# Side-chain edits in a minibinder against a DUF3572 family protein

A serine set among isoleucine, leucine and alanine side chains marked the site studied here, a mostly helical surface with charged edges on a DUF3572 family protein from Alphaproteobacteria.

Target sequence: MDKDRAEIISINCLSFIAADEKYLAGYLNLTGTDIYQLKKNTENPDEMPSILASVLDYLMQNETYLIEFSEVYEVDPTDIQKARRLFPGADLF

Starting 65-residue binder: EKIVKKFAKLLKKNARAAVEEARKAPKGPPKERGRVHFFARFVLQFFGDDVDDEIVEEAKEYLEQ

Here is the predicted structure of the unmutated complex.
């Protein structure tokens, strides 16, 4: 998978989970952060790859959210798995 | 740095697409779980205090119809 494609998918994932208060709250709780810190991290090129990786991980562990994202953005769920491999920490806990 | 600029560019592209889709829809409540609704909420939550961003202004107009 092209790195540009992976970045587009992951950025769309971020916008998707941040748009719904339920999805966003779950993500912030899982990662131990808040919306202010998340916004700051997306402005930091050293932090952005880790943010995108964590967003993909969040969707992949939540099958219902993953299916909804795939339908709304017309992305194959397997492409989400492929995109995750291009970001740091592919062997996370 | 380039990934941060790509992030901002894709958000602007998606915001314009969402606003244009909303302008095509018949007058009435916006789709509650459609792409346009999701993106407008994201813009306000994420960039709501960034008044220089035209994406924020478009999202405000959509949600306040």
């Amino acid at each position: 998978m092209d790195k540009d494609r992976a970045e587009i998918i992951s950025i769309n994932c971020l916008s998707f989970i941040a748009a719904d208060e339920k999805y966003l709250a779950g993500y912030l709780n899982l990662t131990g952060t808040d919306i202010y810190q998340l916004k700051k991290n997306t402005e930091n090129p050293d932090e952005m790859p880790s943010i995108l990786a964590s967003v993909l991980d969040y969707l992949m562990q939540n099958e219902t959210y993953l299916i909804e994202f795939s339908e709304v953005y017309e992305v194959d769920p397997t492409d989400i798995q492929k995109a995750r491999r291009l970001f740091p920490g592919a062997d996370l806990f | 740095e380039k990934i941060v600029k790509k992030f901002a560019k894709l958000l602007k592209k998606n915001a314009r697409a969402a606003v244009e889709e909303a302008r095509k829809a018949p007058k009435g409540p916006p789709k509650e779980r459609g792409r346009v609704h999701f993106f407008a909420r994201f813009v306000l939550q994420f960039f709501g205090d960034d008044v220089d961003d035209e994406i924020v202004e478009e999202a405000k107009e959509y949600l306040e119809q």

All structures and effects on binding were a prediction model's estimates, presumably reasonable but never measured. Each mutant was made from the current lead, the best design up to that point, and compared with it.

## Both helices and the central patch

With R35K and F46L in helix 2, the binder's predicted affinity rose sharply. The starting design had no reliable placement, whereas this mutant set K35 against target A19 and L46 against target K39. Leucine may have suited the aliphatic stem of that lysine, although the two edits were not tested separately. The mutant became the current lead.

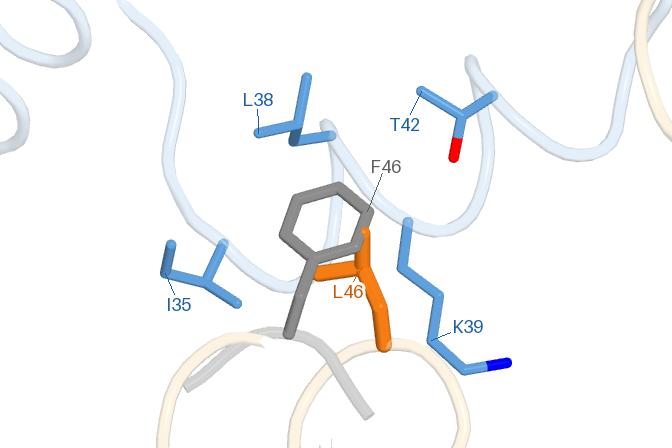
Binder edit F46L, with the old side chain in gray, the new one in orange, and target I35, L38, K39 and T42 in blue. The close-ups each come from a single predicted structure, whose polar contacts are dashed; the text follows the consensus of the predictions, so the two can differ.

Relative to the current lead, V4P near the start of helix 1 greatly weakened the modelled association. Valine had rested against target E43 and P45, but the proline mutant could not be docked with confidence and was dropped. Proline restricts the backbone, which this version of the binder may have accommodated poorly.

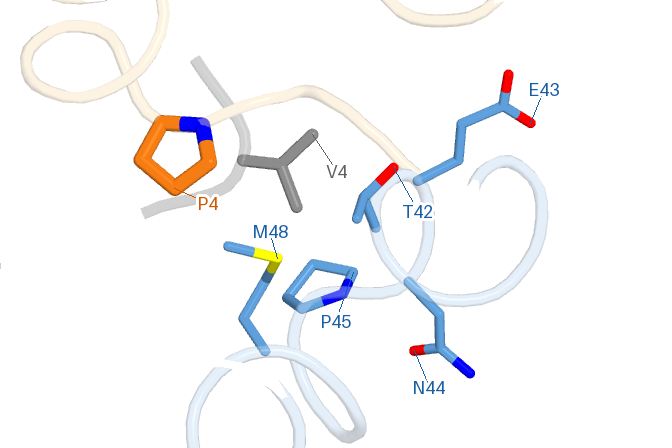
V4P beside target T42, E43, N44, P45 and M48.

The L11F mutant, altered in helix 1, was predicted to bind worse and was not kept. Leucine had touched target S15, and phenylalanine reached target L14 and A18 as well. However, binder F39 lost its contact with S15, suggesting that the larger ring competed with a neighbour for space.

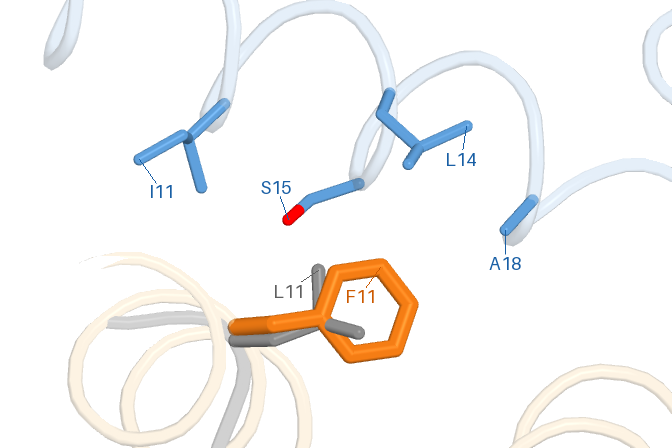
L11F with target I11, L14, S15 and A18.

In the model, binding fell steeply after F39Y and F42D in helix 2, and both were discarded. Binder F39 had covered target S15, A18 and A19, while F42 had sat among target L14, A18, L24, I35 and L38. No dependable complex remained. Burying a charged aspartate in that hydrophobic pocket would probably be costly, though the added tyrosine hydroxyl may also have contributed.

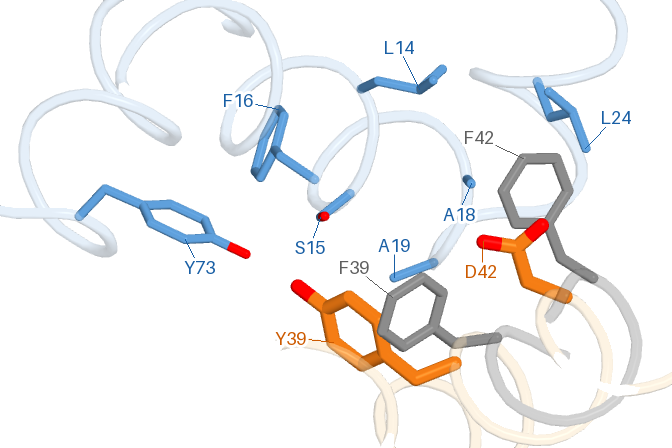
F42D and F39Y, with the mutant laid onto the earlier design's pose, near target L14, S15, A18, A19 and L24.

When the binder carried N14Q in helix 1, its expected affinity dropped markedly, so asparagine was retained. N14 had hydrogen-bonded to target N12 and S15, whereas the mutant's placement was uncertain. Glutamine offers the same amide on a longer arm, which may have fitted this lead less well.

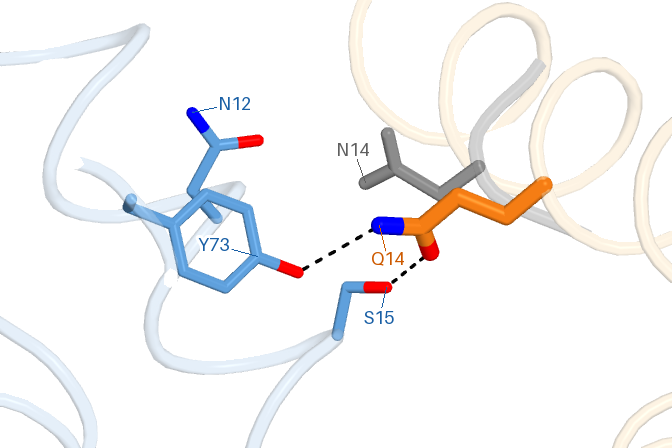
N14Q with target N12, S15 and Y73.

Compared with the current lead, L10I in helix 1 with F38N and L44I in helix 2 strengthened the predicted association, and all three were carried forward. F38 had spread over target A18 through E21 and L24; the smaller asparagine touched A19 and hydrogen-bonded to its backbone. I10 kept leucine's contacts with target I8 and I11, and position 44 made no lasting contact in either form. Binder L11 gained target I11, while N14 lost its packing against target S15. A polar side chain plausibly suited the acidic rim near position 38, but no single edit could be credited.

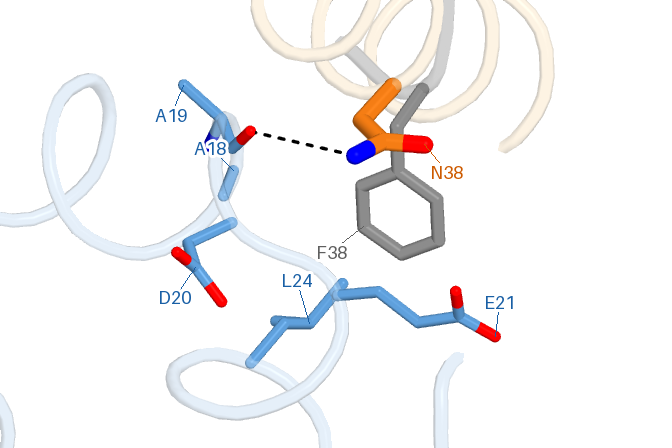
F38N with target A18, A19, D20, E21 and L24.

## The amino-terminal contacts and the alanine pair

The V4P mutant of this new lead was predicted to bind better and was adopted. Proline kept valine's contacts with target E43 and P45 and added M48. Binder I3 also reached target L52, although K6 no longer lay against target I8. Proline is often tolerated in a helix's first turn, and the reversal of its earlier result suggested that the intervening edits had changed how this end was seated.

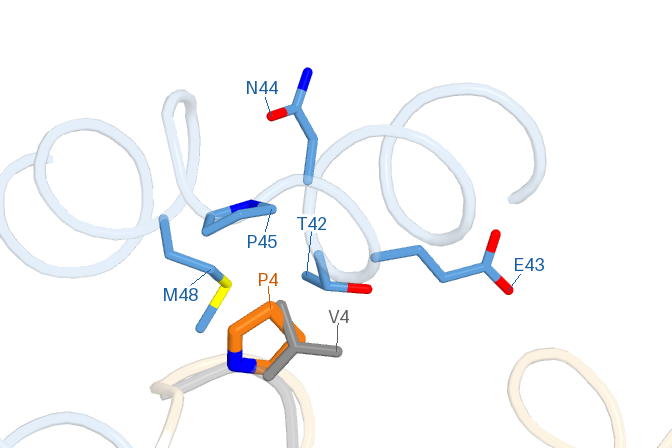
V4P near target T42, E43, N44, P45 and M48.

Computed binding declined severely after I3L and K6E in helix 1 with F39N in helix 2, and none was kept. I3 had nestled against target E7, P45, M48 and L52, K6 had formed salt bridges with target D4 and E7, and F39 had covered target S15, A18 and A19. The mutant had no trustworthy binding geometry. Repulsion between the new glutamate and the target's acids was a likely contributor, though it was not isolated.

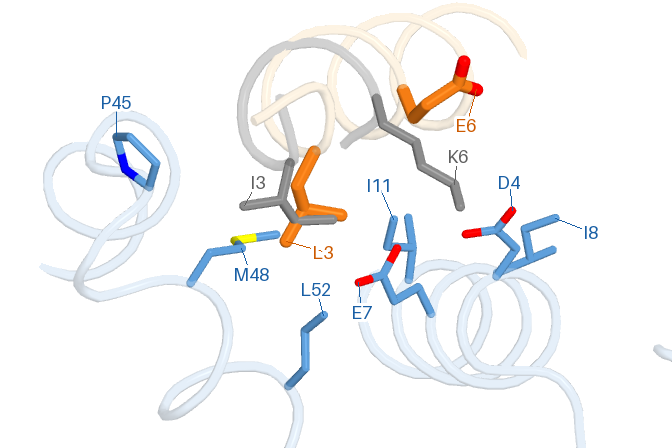
I3L and K6E with target D4, E7, P45, M48 and L52.

With K6R and F7L in helix 1 and N38S in helix 2, predicted affinity fell substantially, and the lead was unchanged. Arginine preserved the salt bridges but lost the hydrogen bond to the backbone of target D4. Leucine lacked phenylalanine's contact with target L14, and serine lacked asparagine's bond to the backbone of target A19. Binder I3 and P4 also parted from target P45 and M48, respectively, and L46 lost a backbone hydrogen bond to target K39. These individually modest losses may have added up.

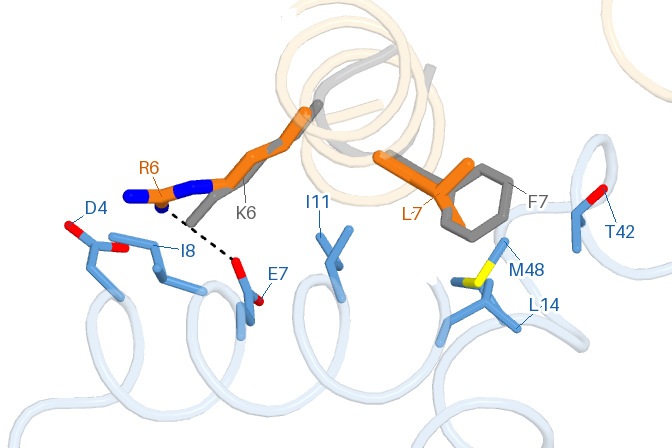
F7L and K6R with target D4, E7, I11, L14, T42 and M48.

Against the current lead, F39L in helix 2 strengthened the modelled association and was retained. Leucine touched only target S15, giving up A18 and A19. Elsewhere, binder N14 settled back against S15 and K35 formed a salt bridge with target E68, while L11 lost target I11 and L46 lost its backbone bond to target K39. A smaller hydrophobic side chain may have let its neighbours sit more favorably on this shallow patch.

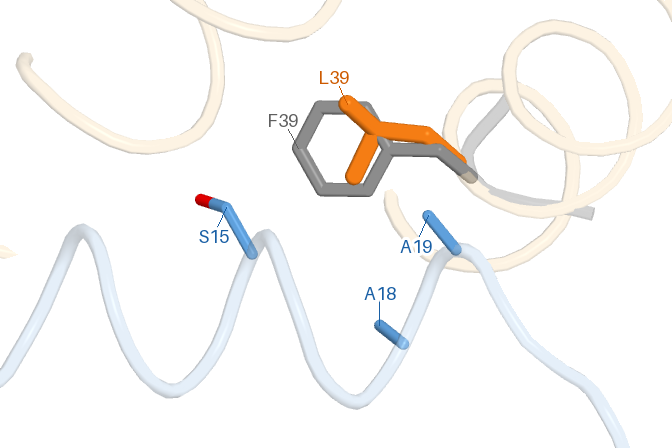
F39L with target S15, A18 and A19.

## The hydrophobic pocket and its surroundings

The mutant combining R23L in helix 1 with Q45A in helix 2 was expected to bind worse and was set aside. Position 23 had no persistent target contact before or after. Q45 had leaned on target I35, whereas alanine only grazed I35 and K39. Binder K6 gained packing against target E7, and L46 regained its backbone bond to K39, so the contacts gave no clear explanation.

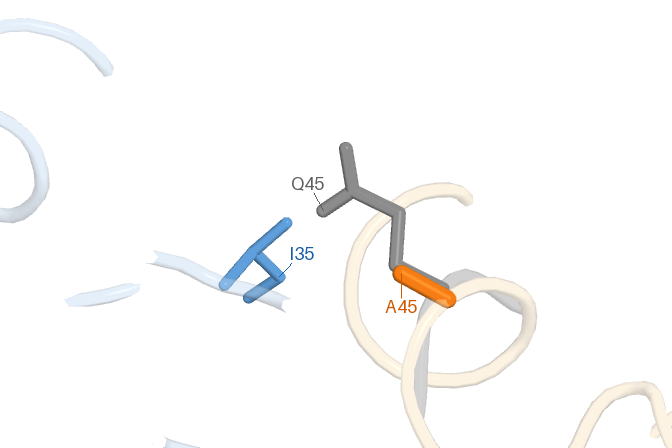
Q45A beside target I35.

According to the model, binding dropped sharply after I10V in helix 1, F42Y in helix 2 and D49S in the following loop. I10 had contacted target I8 and I11, F42 had occupied the hydrophobic pocket, and D49 had formed a salt bridge with target K39. The mutant could not be placed reliably and was rejected. A shortened side chain, a buried hydroxyl or a missing charge could each have been responsible.

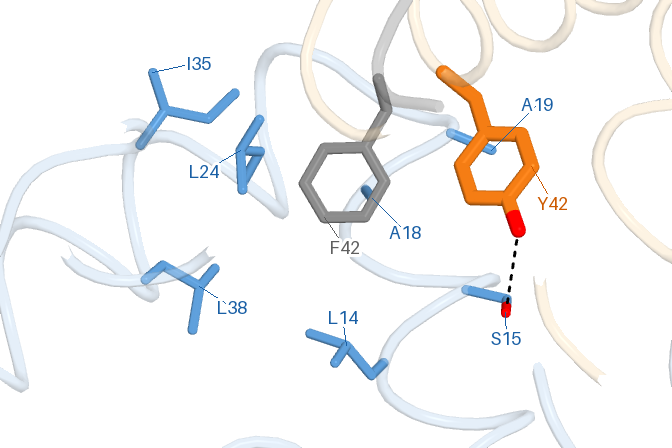
F42Y among target L14, A18, L24, I35 and L38.

When the binder carried Q45A alone, its predicted affinity held roughly steady, and the lead stayed as it was. Alanine again only brushed target I35 and K39, and binder L46 regained its backbone bond to K39. Glutamine's packing on I35 therefore seemed dispensable. This implicated R23L, alone or in combination, in the earlier decline, perhaps through an effect on the binder's own fold.

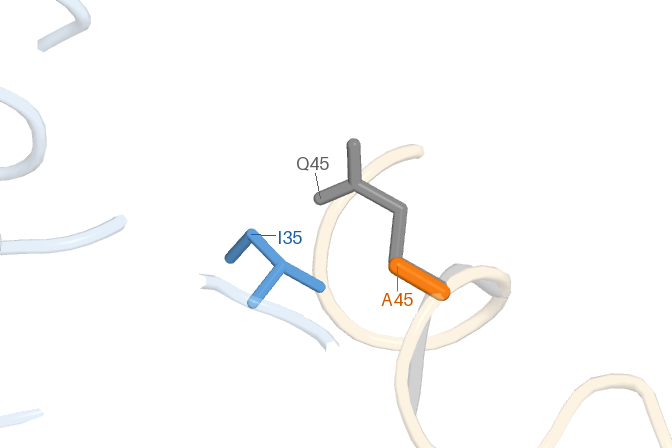
The single edit Q45A with target I35.

Relative to the current lead, N14Q in helix 1 with N38S and L39F in helix 2 weakened the computed association, and none was adopted. Glutamine still hydrogen-bonded to target N12 and S15, so its length did not preclude those bonds, but it no longer packed against S15. Serine lost the bond to the backbone of target A19, while phenylalanine added contact with that alanine. Binder K6, I10 and L11 lost interactions with target D4, I8 and S15, respectively, and K6 gained target I11, suggesting that helix 1 had shifted.

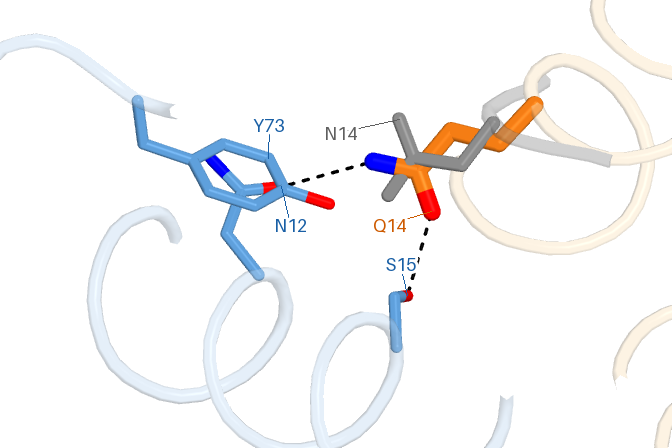
N14Q near target N12, S15 and Y73.

## The interface edges and the adjoining loop

The mutant bearing R41M and L46A in helix 2 was predicted to bind far worse and was discarded. Uncharged methionine could not replace arginine's salt bridge with target E21 and made no stable contact. Alanine touched target I35 in place of K39. Binder L39 gained target A19, but K35 lost it, Q45 left target I35, and K6 lost its bond to the backbone of target D4. Either edit could have driven this rearrangement.

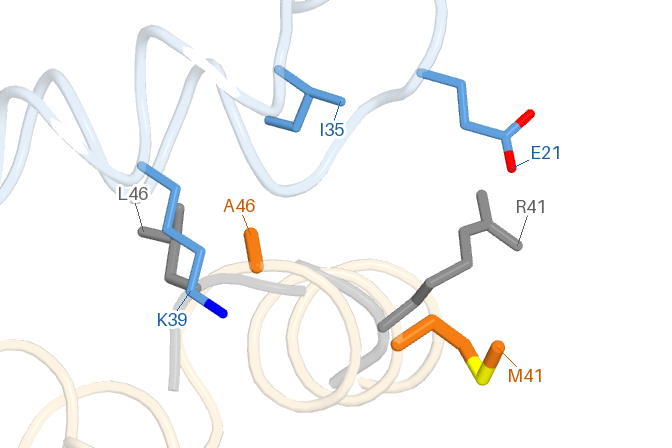
L46A and R41M with target E21, I35 and K39.

Modelled binding fell steeply after the loop edit D50L, so aspartate was kept. Neither residue consistently touched the target. Nevertheless, binder K6 lost its bond to the backbone of target D4, L11 lost target S15 and K35 lost target A19, while L46 gained target I35. The effect was presumably indirect, as aspartate often supports exposed turns that leucine suits poorly.

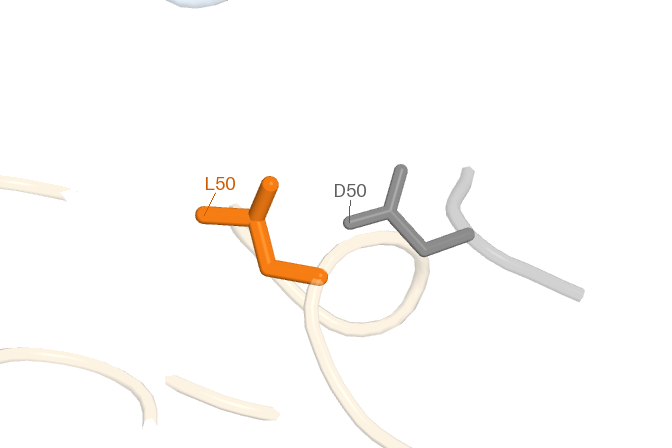
D50L, with the old binder laid onto the new pose and no target residue close enough to be drawn.

With the reversions P4V in helix 1 and N38F in helix 2, expected affinity fell, and neither was retained. Valine lost proline's contact with target M48. Phenylalanine touched target A19 and E21 but could not reproduce asparagine's hydrogen bond. New contacts from binder K6 to target I8 and from L39 to target A19 apparently did not compensate.

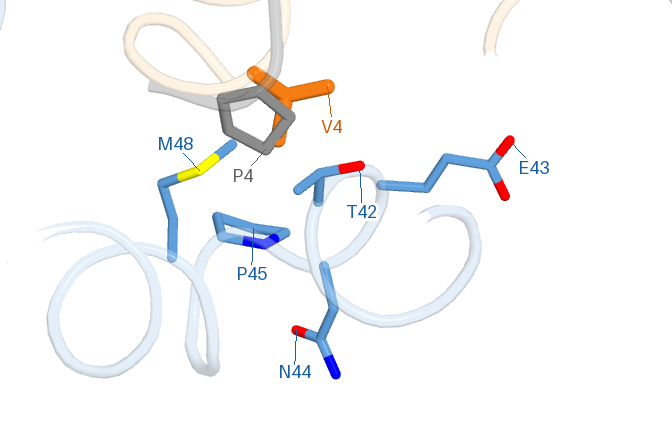
P4V beside target T42, E43, N44, P45 and M48.

## The whole interface

The best design carried V4P, L10I, R35K, F38N, F39L, L44I and F46L. It had a confidently modelled interface and was predicted to bind far better than the start.

Final sequence: EKIPKKFAKILKKNARAAVEEARKAPKGPPKERGKVHNLARFVIQLFGDDVDDEIVEEAKEYLEQ

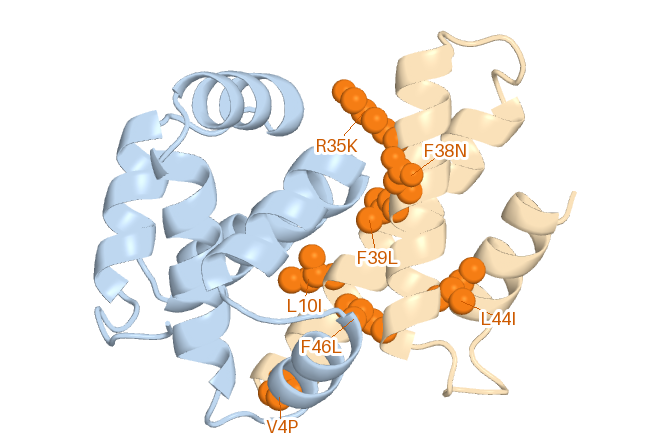
The final complex, with the target in pale blue, the binder in pale orange, and side chains differing from the start as orange spheres.

The predictions favored a hydrophobic core, with binder F42 in the pocket formed by target L14, A18, L24, I35 and L38, and binder F7 and I10 around target I11. Beside target S15, leucine was preferred to phenylalanine at both binder positions 11 and 39, even though the ring touched more residues. Binder I3 and P4 covered target M48, although proline helped only once I10, N38 and I44 were present.

Around that core, the favored designs used short amides, with binder N14 bonding to target N12 and S15, and N38 to the backbone of target A19. They also matched charges, pairing binder K6 with target D4 and E7, K35 with target E68, R41 with target E21, and D49 with target K39, against which binder L46 also rested. Many of these preferences came from combined edits and remained tentative.

Binder position 45 tolerated alanine. The predictions argued against polar groups in the pocket, an acid facing the target's acidic edge, extra bulk over the central serine, and leucine in place of binder D50, even though that loop residue made no steady contact with the target.